# Side-chain edits in a minibinder against a bacterial globin

The target was a globin domain-containing protein from Gammaproteobacteria: METLMNTQLIGQSWDQMAGKHEEMVSRFYDRFFNQYPDYKPLFSDTMARHKKKMVETLALLARVTEDTEIAHPHLVKMGSKHSEYKLEKEDLEKFKDVFLQVIEEYCVEWTDEYQEAWNEAFDKHIIPYMVHGMKMNHAH

The starting binder was a 69-residue minibinder: SIEKMLEELDKEFDKRIESLEKQLEEIKSSNNPEETRTELGYIAFEALSAFIKYMFGYKAIKKEFIEKQ

In silico complex, binder last:
């Protein structure tokens, strides 16, 4: 696979999950805390807020897939503020692991091509962008 | 204070999502055949990145507060 990011395959996998966002978010947190229980005490008193924000994120992603036939050359505003908090790559990798498990669970037709597209999105774009982008935004 | 730091993190996420929603609407309204799929992909990844920053920024603040007690 030589593409930087395969948004078409990502969008196709998202289309299969329409209408299930709240269920997926609950499943994500249940699975995440089951696999990584040390995180649970850090979030337990605000779970409704976290779930709401994740539902909002998934709703935005679904709107991206609804308009997949046209892509506008556009300056997407990359994070405008340096993160003041220590983010660890291990946290990002754990998020990826559980997030993809849940997406696969909710896709009717999860294929190796979907898996590769999502792996590349996280490993070559999202995770490096968050680690590298935090440093670049700081330069301002 | 810890509550102020968490409130600022919450507001930062909300502002980012609003900005991305506006950018997406601009792309949809353009209907320009020269648009590329990478712009939609960046909006998607920025949204996921915003949530990941929120979730683990929250963890970092809570962990630091607990460790200082």
């Amino acid at each position: 696979m030589e593409t930087l990011m395969n948004t078409q395959l990502i969008g196709q996998s998202w289309d299969q999950m329409a209408g299930k966002h709240e269920e997926m978010v609950s499943r994500f947190y249940d699975r995440f805390f089951n696999q990584y229980p040390d995180y649970k005490p850090l979030f337990s008193d605000t779970m409704a807020r976290h779930k709401k924000k994740m539902v909002e994120t998934l709703a935005l992603l679904a709107r991206v897939t609804e308009d997949t036939e046209i892509a506008h050359p556009h300056l997407v505003k990359m994070g405008s503020k340096h993160s003041e908090y220590k983010l660890e790559k291990e946290d990002l990798e754990k998020f990826k692991d559980v997030f993809l498990q849940v997406i696969e669970e909710y896709c009717v037709e999860w294929t190796d091509e979907y898996q590769e597209a999502w792996n590349e999105a996280f490993d070559k774009h999202i995770i490096p962008y968050m680690v590298h982008g935090m440093k670049m935004n700081h330069a301002h | 204070s810890i509550e102020k730091m968490l409130e600022e993190l919450d507001k930062e996420f909300d502002k980012r999502i609003e900005s991305l929603e506006k950018q997406l609407e601009e792309i949809k309204s353009s209907n320009n055949p020269e648009e590329t799929r990478t712009e939609l992909g960046y909006i998607a990844f920025e949204a996921l990145s915003a949530f990941i920053k929120y979730m683990f920024g929250y963890k970092a603040i809570k962990k630091e507060f607990i460790e200082k007690q």

The binder had two helices. Helix 2 lay along a hydrophobic groove that included target F32, F95, F99, I126 and M130, while helix 1 ran beside target K53, L60 and R63. All structures and binding effects here are computed estimates, and confirming them would take experiments. Each design was built on the best one so far, which I call the template.

## 1. I52->V

Binder I52, on helix 2, rested against target F95 and M130. With I52->V in place, the binder was predicted to bind worse than the template. Valine kept F95 but no longer reached M130, so removing one carbon probably left this hydrophobic spot underfilled. Isoleucine stayed.

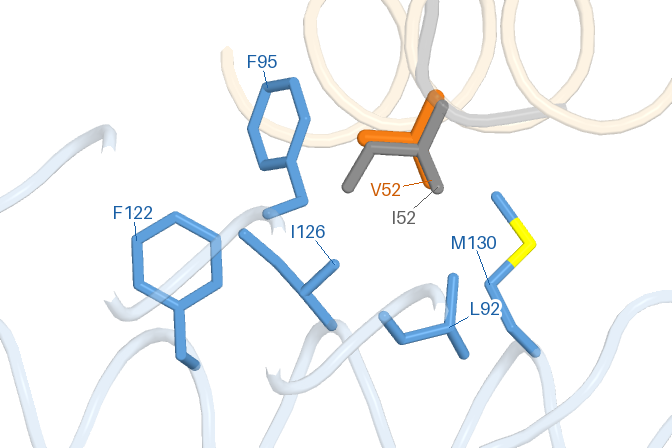
I52->V, with the old side chain in gray, the new one in orange and target residues including F95 and M130 in blue. Dashes in these pictures mark polar contacts in a single prediction; the text counts only contacts that most of the models share.

## 2. G41->S

Binder G41, on helix 2, only grazed target T7. When G41->S was assessed, the binder was expected to perform like the template, and the edit was not kept. Serine brushed target T7, H72 and P73, apparently too lightly to matter. Elsewhere, binder A44 picked up target V64, and binder E21 lost its salt bridge to target R63.

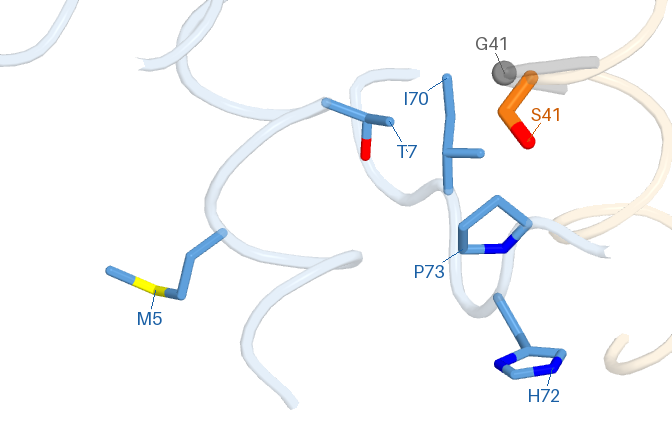
G41->S near target T7, H72 and P73.

## 3. K53->G

The binder's own K53, on helix 2, leaned on target M130. The binder with K53->G was a comparable predicted hit, so the template stood. Glycine hardly met the target, while binder K59 gained a salt bridge to target E88 and binder K62 reached target L42. Either the lysine contributed little or those gains covered its loss.

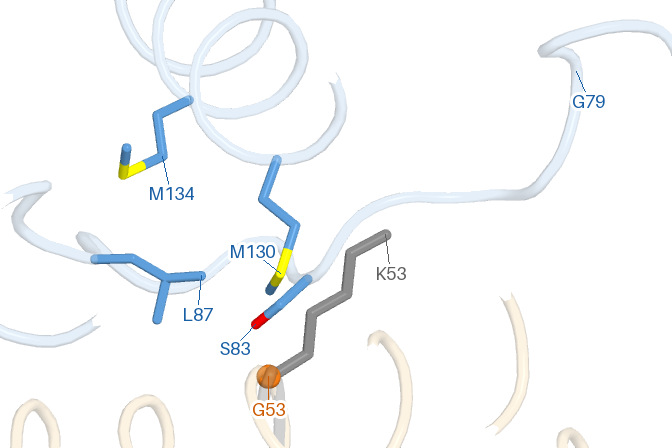
Binder K53->G beside target S83, L87 and M130.

## 4. Y58->R

Binder Y58, late in helix 2, sat against target F43, T46 and H50 and hydrogen-bonded to T46. With Y58->R in place, modelled binding was worse, and tyrosine stayed. Arginine made a hydrogen bond to the backbone of target L42 but gave up the ring's contacts. A flexible, charged chain was probably a poor substitute for a ring that both packed and hydrogen-bonded.

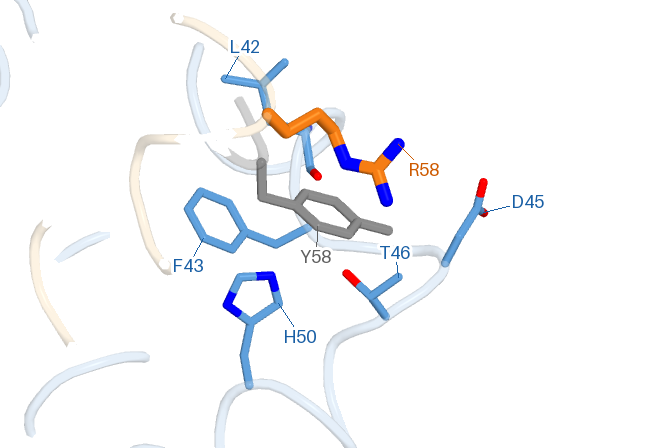
Y58->R among target L42, F43, T46 and H50.

## 5. E21->V and F56->L

Binder E21, on helix 1, touched target L60 and formed a salt bridge with target R63. Binder F56, on helix 2, nestled among target F32, Y39, D91 and F95. The pair was predicted to underperform the template badly and was dropped. No reliable bound arrangement emerged. Taking a ring out of an aromatic cluster is a plausible cause, but neither edit was tested alone.

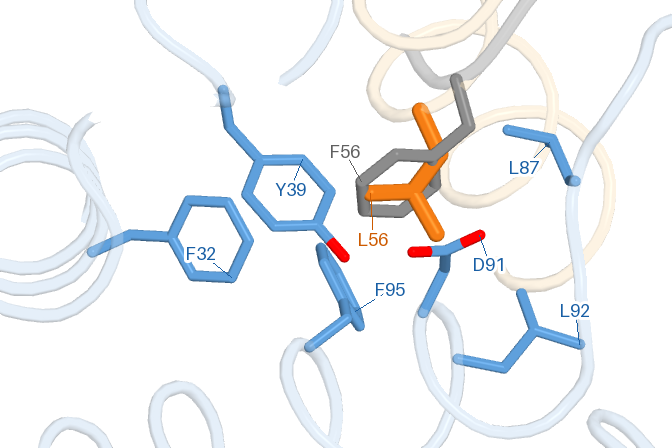
F56->L with target F32, Y39, D91 and F95.

## 6. E39->F and E46->V

On helix 2, binder E39 lay along target H72, P73 and H74 and hydrogen-bonded to the H74 backbone. Binder E46 only skimmed the area around target M78. The binder with both edits was a far weaker predicted hit, and the template stood. It could not be placed on the target with confidence. Phenylalanine cannot make glutamate's hydrogen bond and valine favors helices less, so either edit may have hurt.

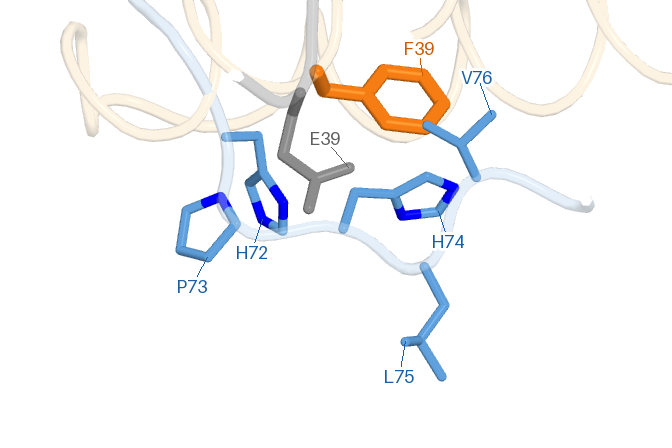
E39->F laid onto the template's pose, beside target H72, P73 and H74.

## 7. M55->W and K59->S

On helix 2, binder M55 occupied a pocket of target F28, Y29, F32, F43 and F95. Binder K59 touched target Y39, L42 and F43 and paired with D91. With both edits in place, the binder was expected to bind worse, and neither was kept.

Tryptophan added target F33, but serine held only F43 and lost the salt bridge. Binder L48 and F56 also slipped off target F99 and F32, respectively. The bulkier ring may have displaced its neighbors, though losing the lysine could equally explain the result.

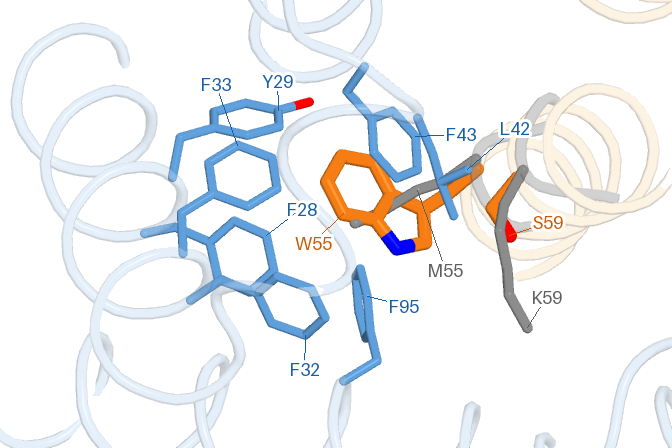
M55->W and K59->S with target F28, Y29, F32, F33, F43 and F95.

## 8. I52->W

Binder I52 still touched target F95 and M130. On assessment, I52->W was predicted to underperform the template and was dropped. Tryptophan additionally reached target M78, H82, L92 and I126, but the binder shifted, losing contacts with target F32 and F99 and one salt bridge to R63. Together with the valine result, this suggested a pocket that could be overfilled as well as underfilled.

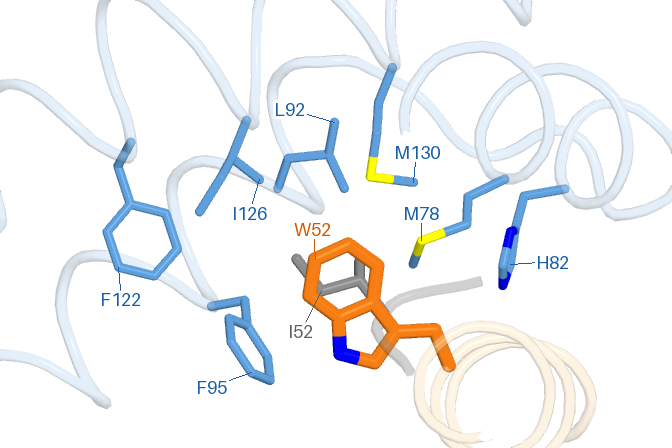
I52->W among target M78, H82, L92, F95, I126 and M130.

## 9. I17->L and F51->Q

Binder I17, on helix 1, touched target L60, and binder F51, on helix 2, lay against target K53, M54, T57 and F95. The binder with both edits was a stronger predicted hit and became the template.

Leucine moved to target E56. Glutamine kept target M54, T57 and F95 and added a hydrogen bond to T57, while binder F45 gained target P73. An amide may suit the spot beside that threonine hydroxyl better than a phenyl ring, but the credit cannot be divided between the edits.

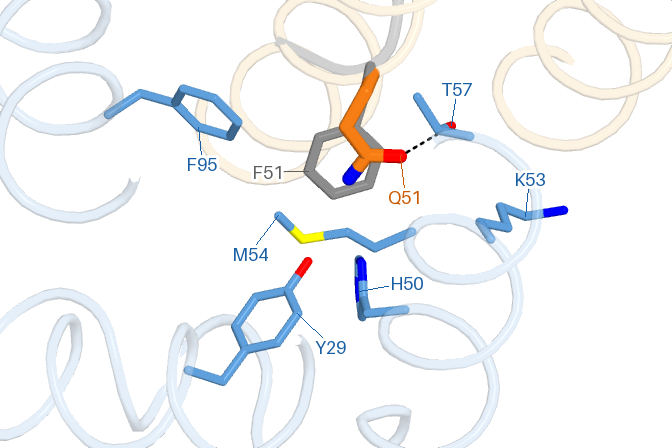
F51->Q beside target M54, T57 and F95.

## 10. K62->V

Binder K62, near the end of helix 2, touched target L42, hydrogen-bonded to its backbone and formed a salt bridge with target D45. With K62->V in place, the binder was predicted to bind better, and the edit was carried forward.

Valine kept only the packing against L42, while binder L17 and K59 picked up target L60 and F43, respectively. Exposed salt bridges often contribute little because water competes for the charges, so a compact nonpolar contact may have been worth more.

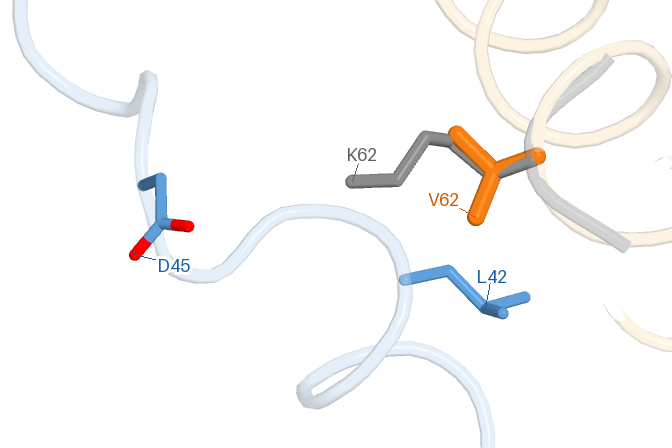
K62->V next to target L42 and D45.

## 11. E46->N, A47->T, S49->I and I52->M

In the middle of helix 2, binder E46 touched target M78, and binder A47 touched target L60. Binder S49 met target Y129 and M130, and binder I52 met target L92, F95 and M130. Assessed together, the edits were predicted to outperform the template, and all four were carried forward.

Asparagine only grazed target L75, while threonine contacted target T57, L60 and L61. The new I49 added target L75 and I126, and M52 added target F122. Fuller packing of the groove is the likely reason, with flexible methionine perhaps fitting where rigid tryptophan had not. No single edit was isolated.

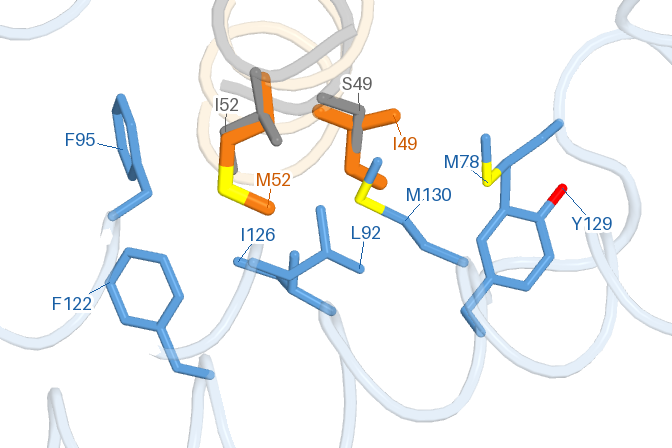
I52->M and S49->I with target L92, F95, F122, I126, Y129 and M130.

## 12. R37->H, F45->Y, M52->P and M55->L

Along helix 2, binder R37 lay on target E69 and I70 and shared a backbone hydrogen bond with A71. Binder F45 sat between the target's P73 loop and H125 helix, while binder M52 and M55 filled the pockets flanking target F95. The binder with these edits was a much weaker predicted hit and was discarded.

No trustworthy complex emerged. Proline is the natural suspect, since it breaks a helix's backbone hydrogen bonding, but the other edits may have contributed.

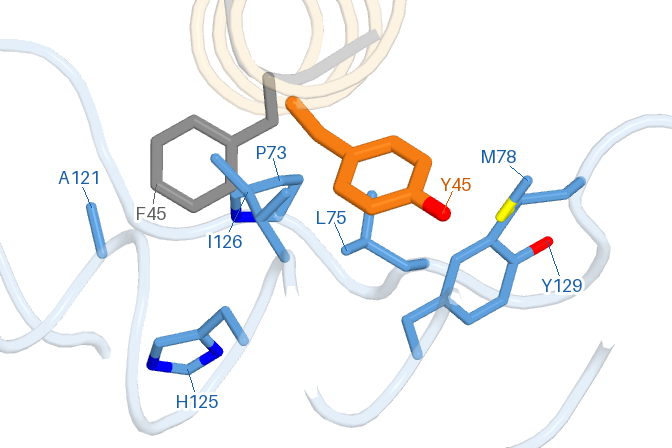
F45->Y laid onto the template's pose, among target P73, L75, A121, H125 and I126.

## 13. F45->A

Binder F45 contacted target H72, P73, L75, A121, H125 and I126. With F45->A in place, computed binding was far worse, and phenylalanine stayed. Alanine touched only target M78, and binder L48 lost target F122. As this edit came alone, it pointed to the ring as an anchor, probably because it bridged a target loop and helix.

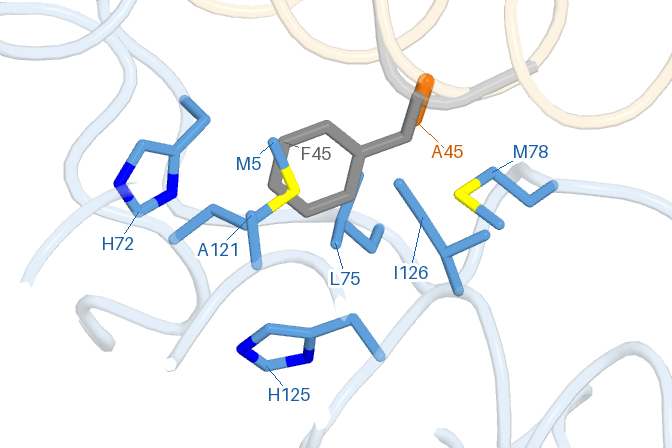
F45->A with target H72, L75, M78, H125 and I126.

## 14. L48->Y and Y54->F

On helix 2, binder L48 was tucked among target L61, F99, W118, F122 and I126, and binder Y54 lay against target R49, H50 and K53. The pair was predicted to fall far short of the template and was dropped. The model gave no dependable placement. Tyrosine may have been too large and polar for the leucine's pocket, although the hydroxyl lost from Y54 could also have mattered.

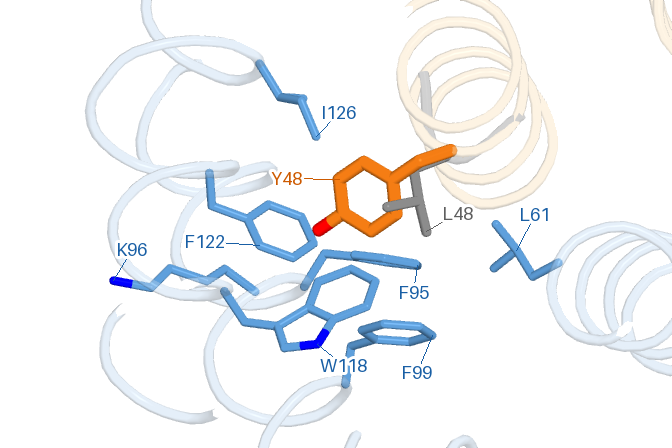
L48->Y laid onto the template's pose, among target L61, F99, W118, F122 and I126.

## 15. L24->K, E25->N, G41->S and L48->T

On helix 1, binder L24 touched target R63 and V64, and binder E25 paired with that arginine. Binder G41 skimmed target I70, A71 and P73, and binder L48 filled its hydrophobic pocket. The binder with all four edits was a far weaker predicted hit, so the template stood.

Its position on the target was uncertain. Putting a positive charge near R63, removing a salt bridge and shrinking L48 could all have hurt. G41->S is less suspect, having been neutral on an earlier template.

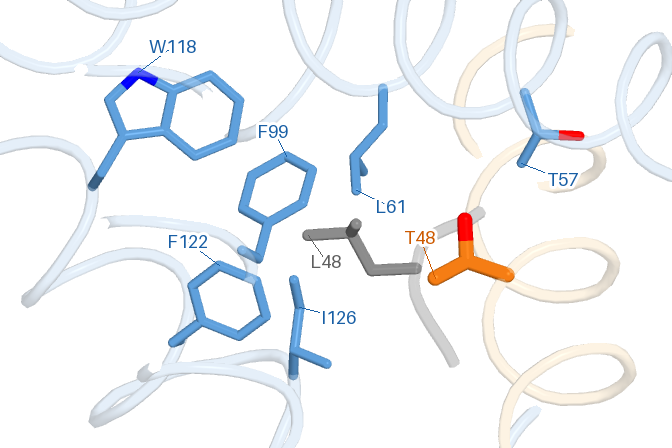
L48->T with target L61, F99, W118 and F122.

## 16. L17->V, A44->E, I49->S and G57->S

Binder L17 touched target E56, and binder I49 lay on target L75, I126, Y129 and M130. On the same helix as I49, A44 sat lightly against target L61, V64 and I70, and binder G57 against target Y85 and L87. With these edits in place, the binder was expected to bind far worse, and none was kept.

There was no convincing complex to inspect. Forcing glutamate into nonpolar surroundings and losing the isoleucine's packing are both plausible causes.

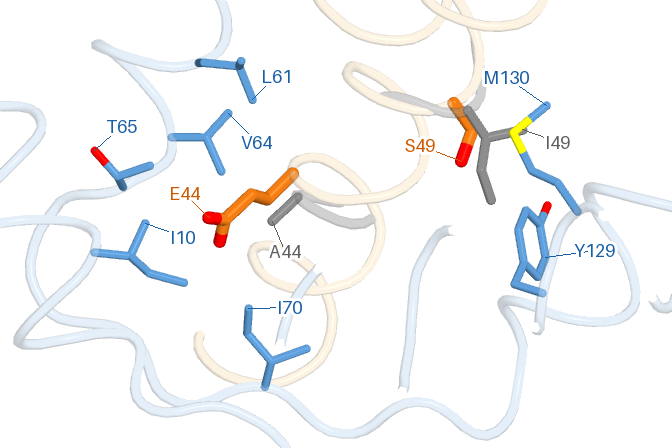
I49->S and A44->E with target L61, V64, I70, Y129 and M130.

## 17. Y54->G

Binder Y54 rested on target R49, H50 and K53. Assessed alone, Y54->G was predicted to underperform the template by a wide margin, and tyrosine stayed. The binder could no longer be positioned reliably. Glycine removes the ring and also loosens a helix, so packing and stability may both have suffered.

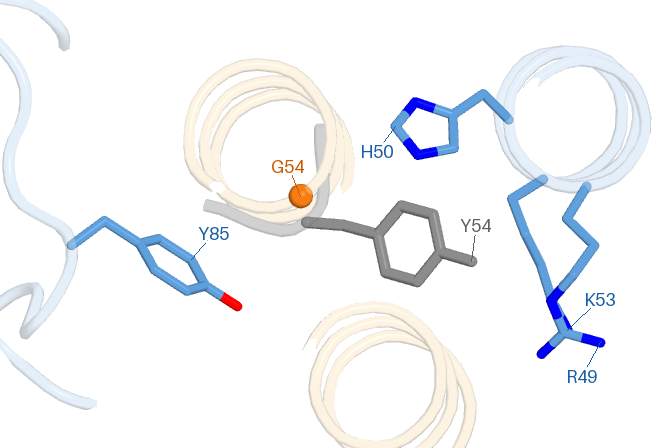
Y54->G beside target R49, H50 and K53.

## The best design and what the target wants

Design 11 was the best overall: SIEKMLEELDKEFDKRLESLEKQLEEIKSSNNPEETRTELGYIAFNTLIAQMKYMFGYKAIVKEFIEKQ

It carried I17->L, E46->N, A47->T, S49->I, F51->Q, I52->M and K62->V. It was predicted to bind far better than the starting binder, with a confidently modelled interface.

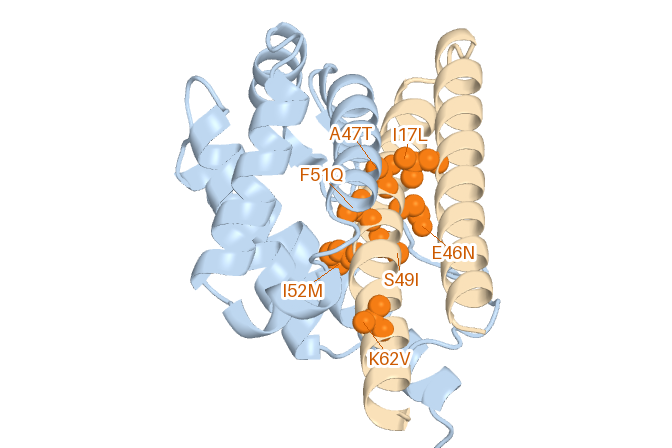
The whole final complex, with the target in pale blue, the binder in pale orange and side chains that differ from the start as orange spheres.

The predictions favored an unbroken helix 2 with a well-fitted hydrophobic face. Single edits gave the clearest support for phenylalanine at binder position 45, tyrosine at 54 and 58, a medium-sized hydrophobic residue at 52 and valine over lysine at 62. Grouped edits and contacts gave softer support for binder L48, I49, M55 and F56 in the groove, T47 and Q51 beside target T57, and binder K59 near target E88 and D91. Helix 1 added salt bridges from binder D10, D14 and E25 to target R49, K53 and R63.

The predictions disfavored stripping the rings from binder positions 45, 54 or 58, and putting either valine or tryptophan at 52. Proline within helix 2, a charge at 44, and tyrosine or threonine at 48 also looked risky, though each appeared only alongside other edits. Overall, they favored side chains that filled their own pockets without dislodging their neighbors.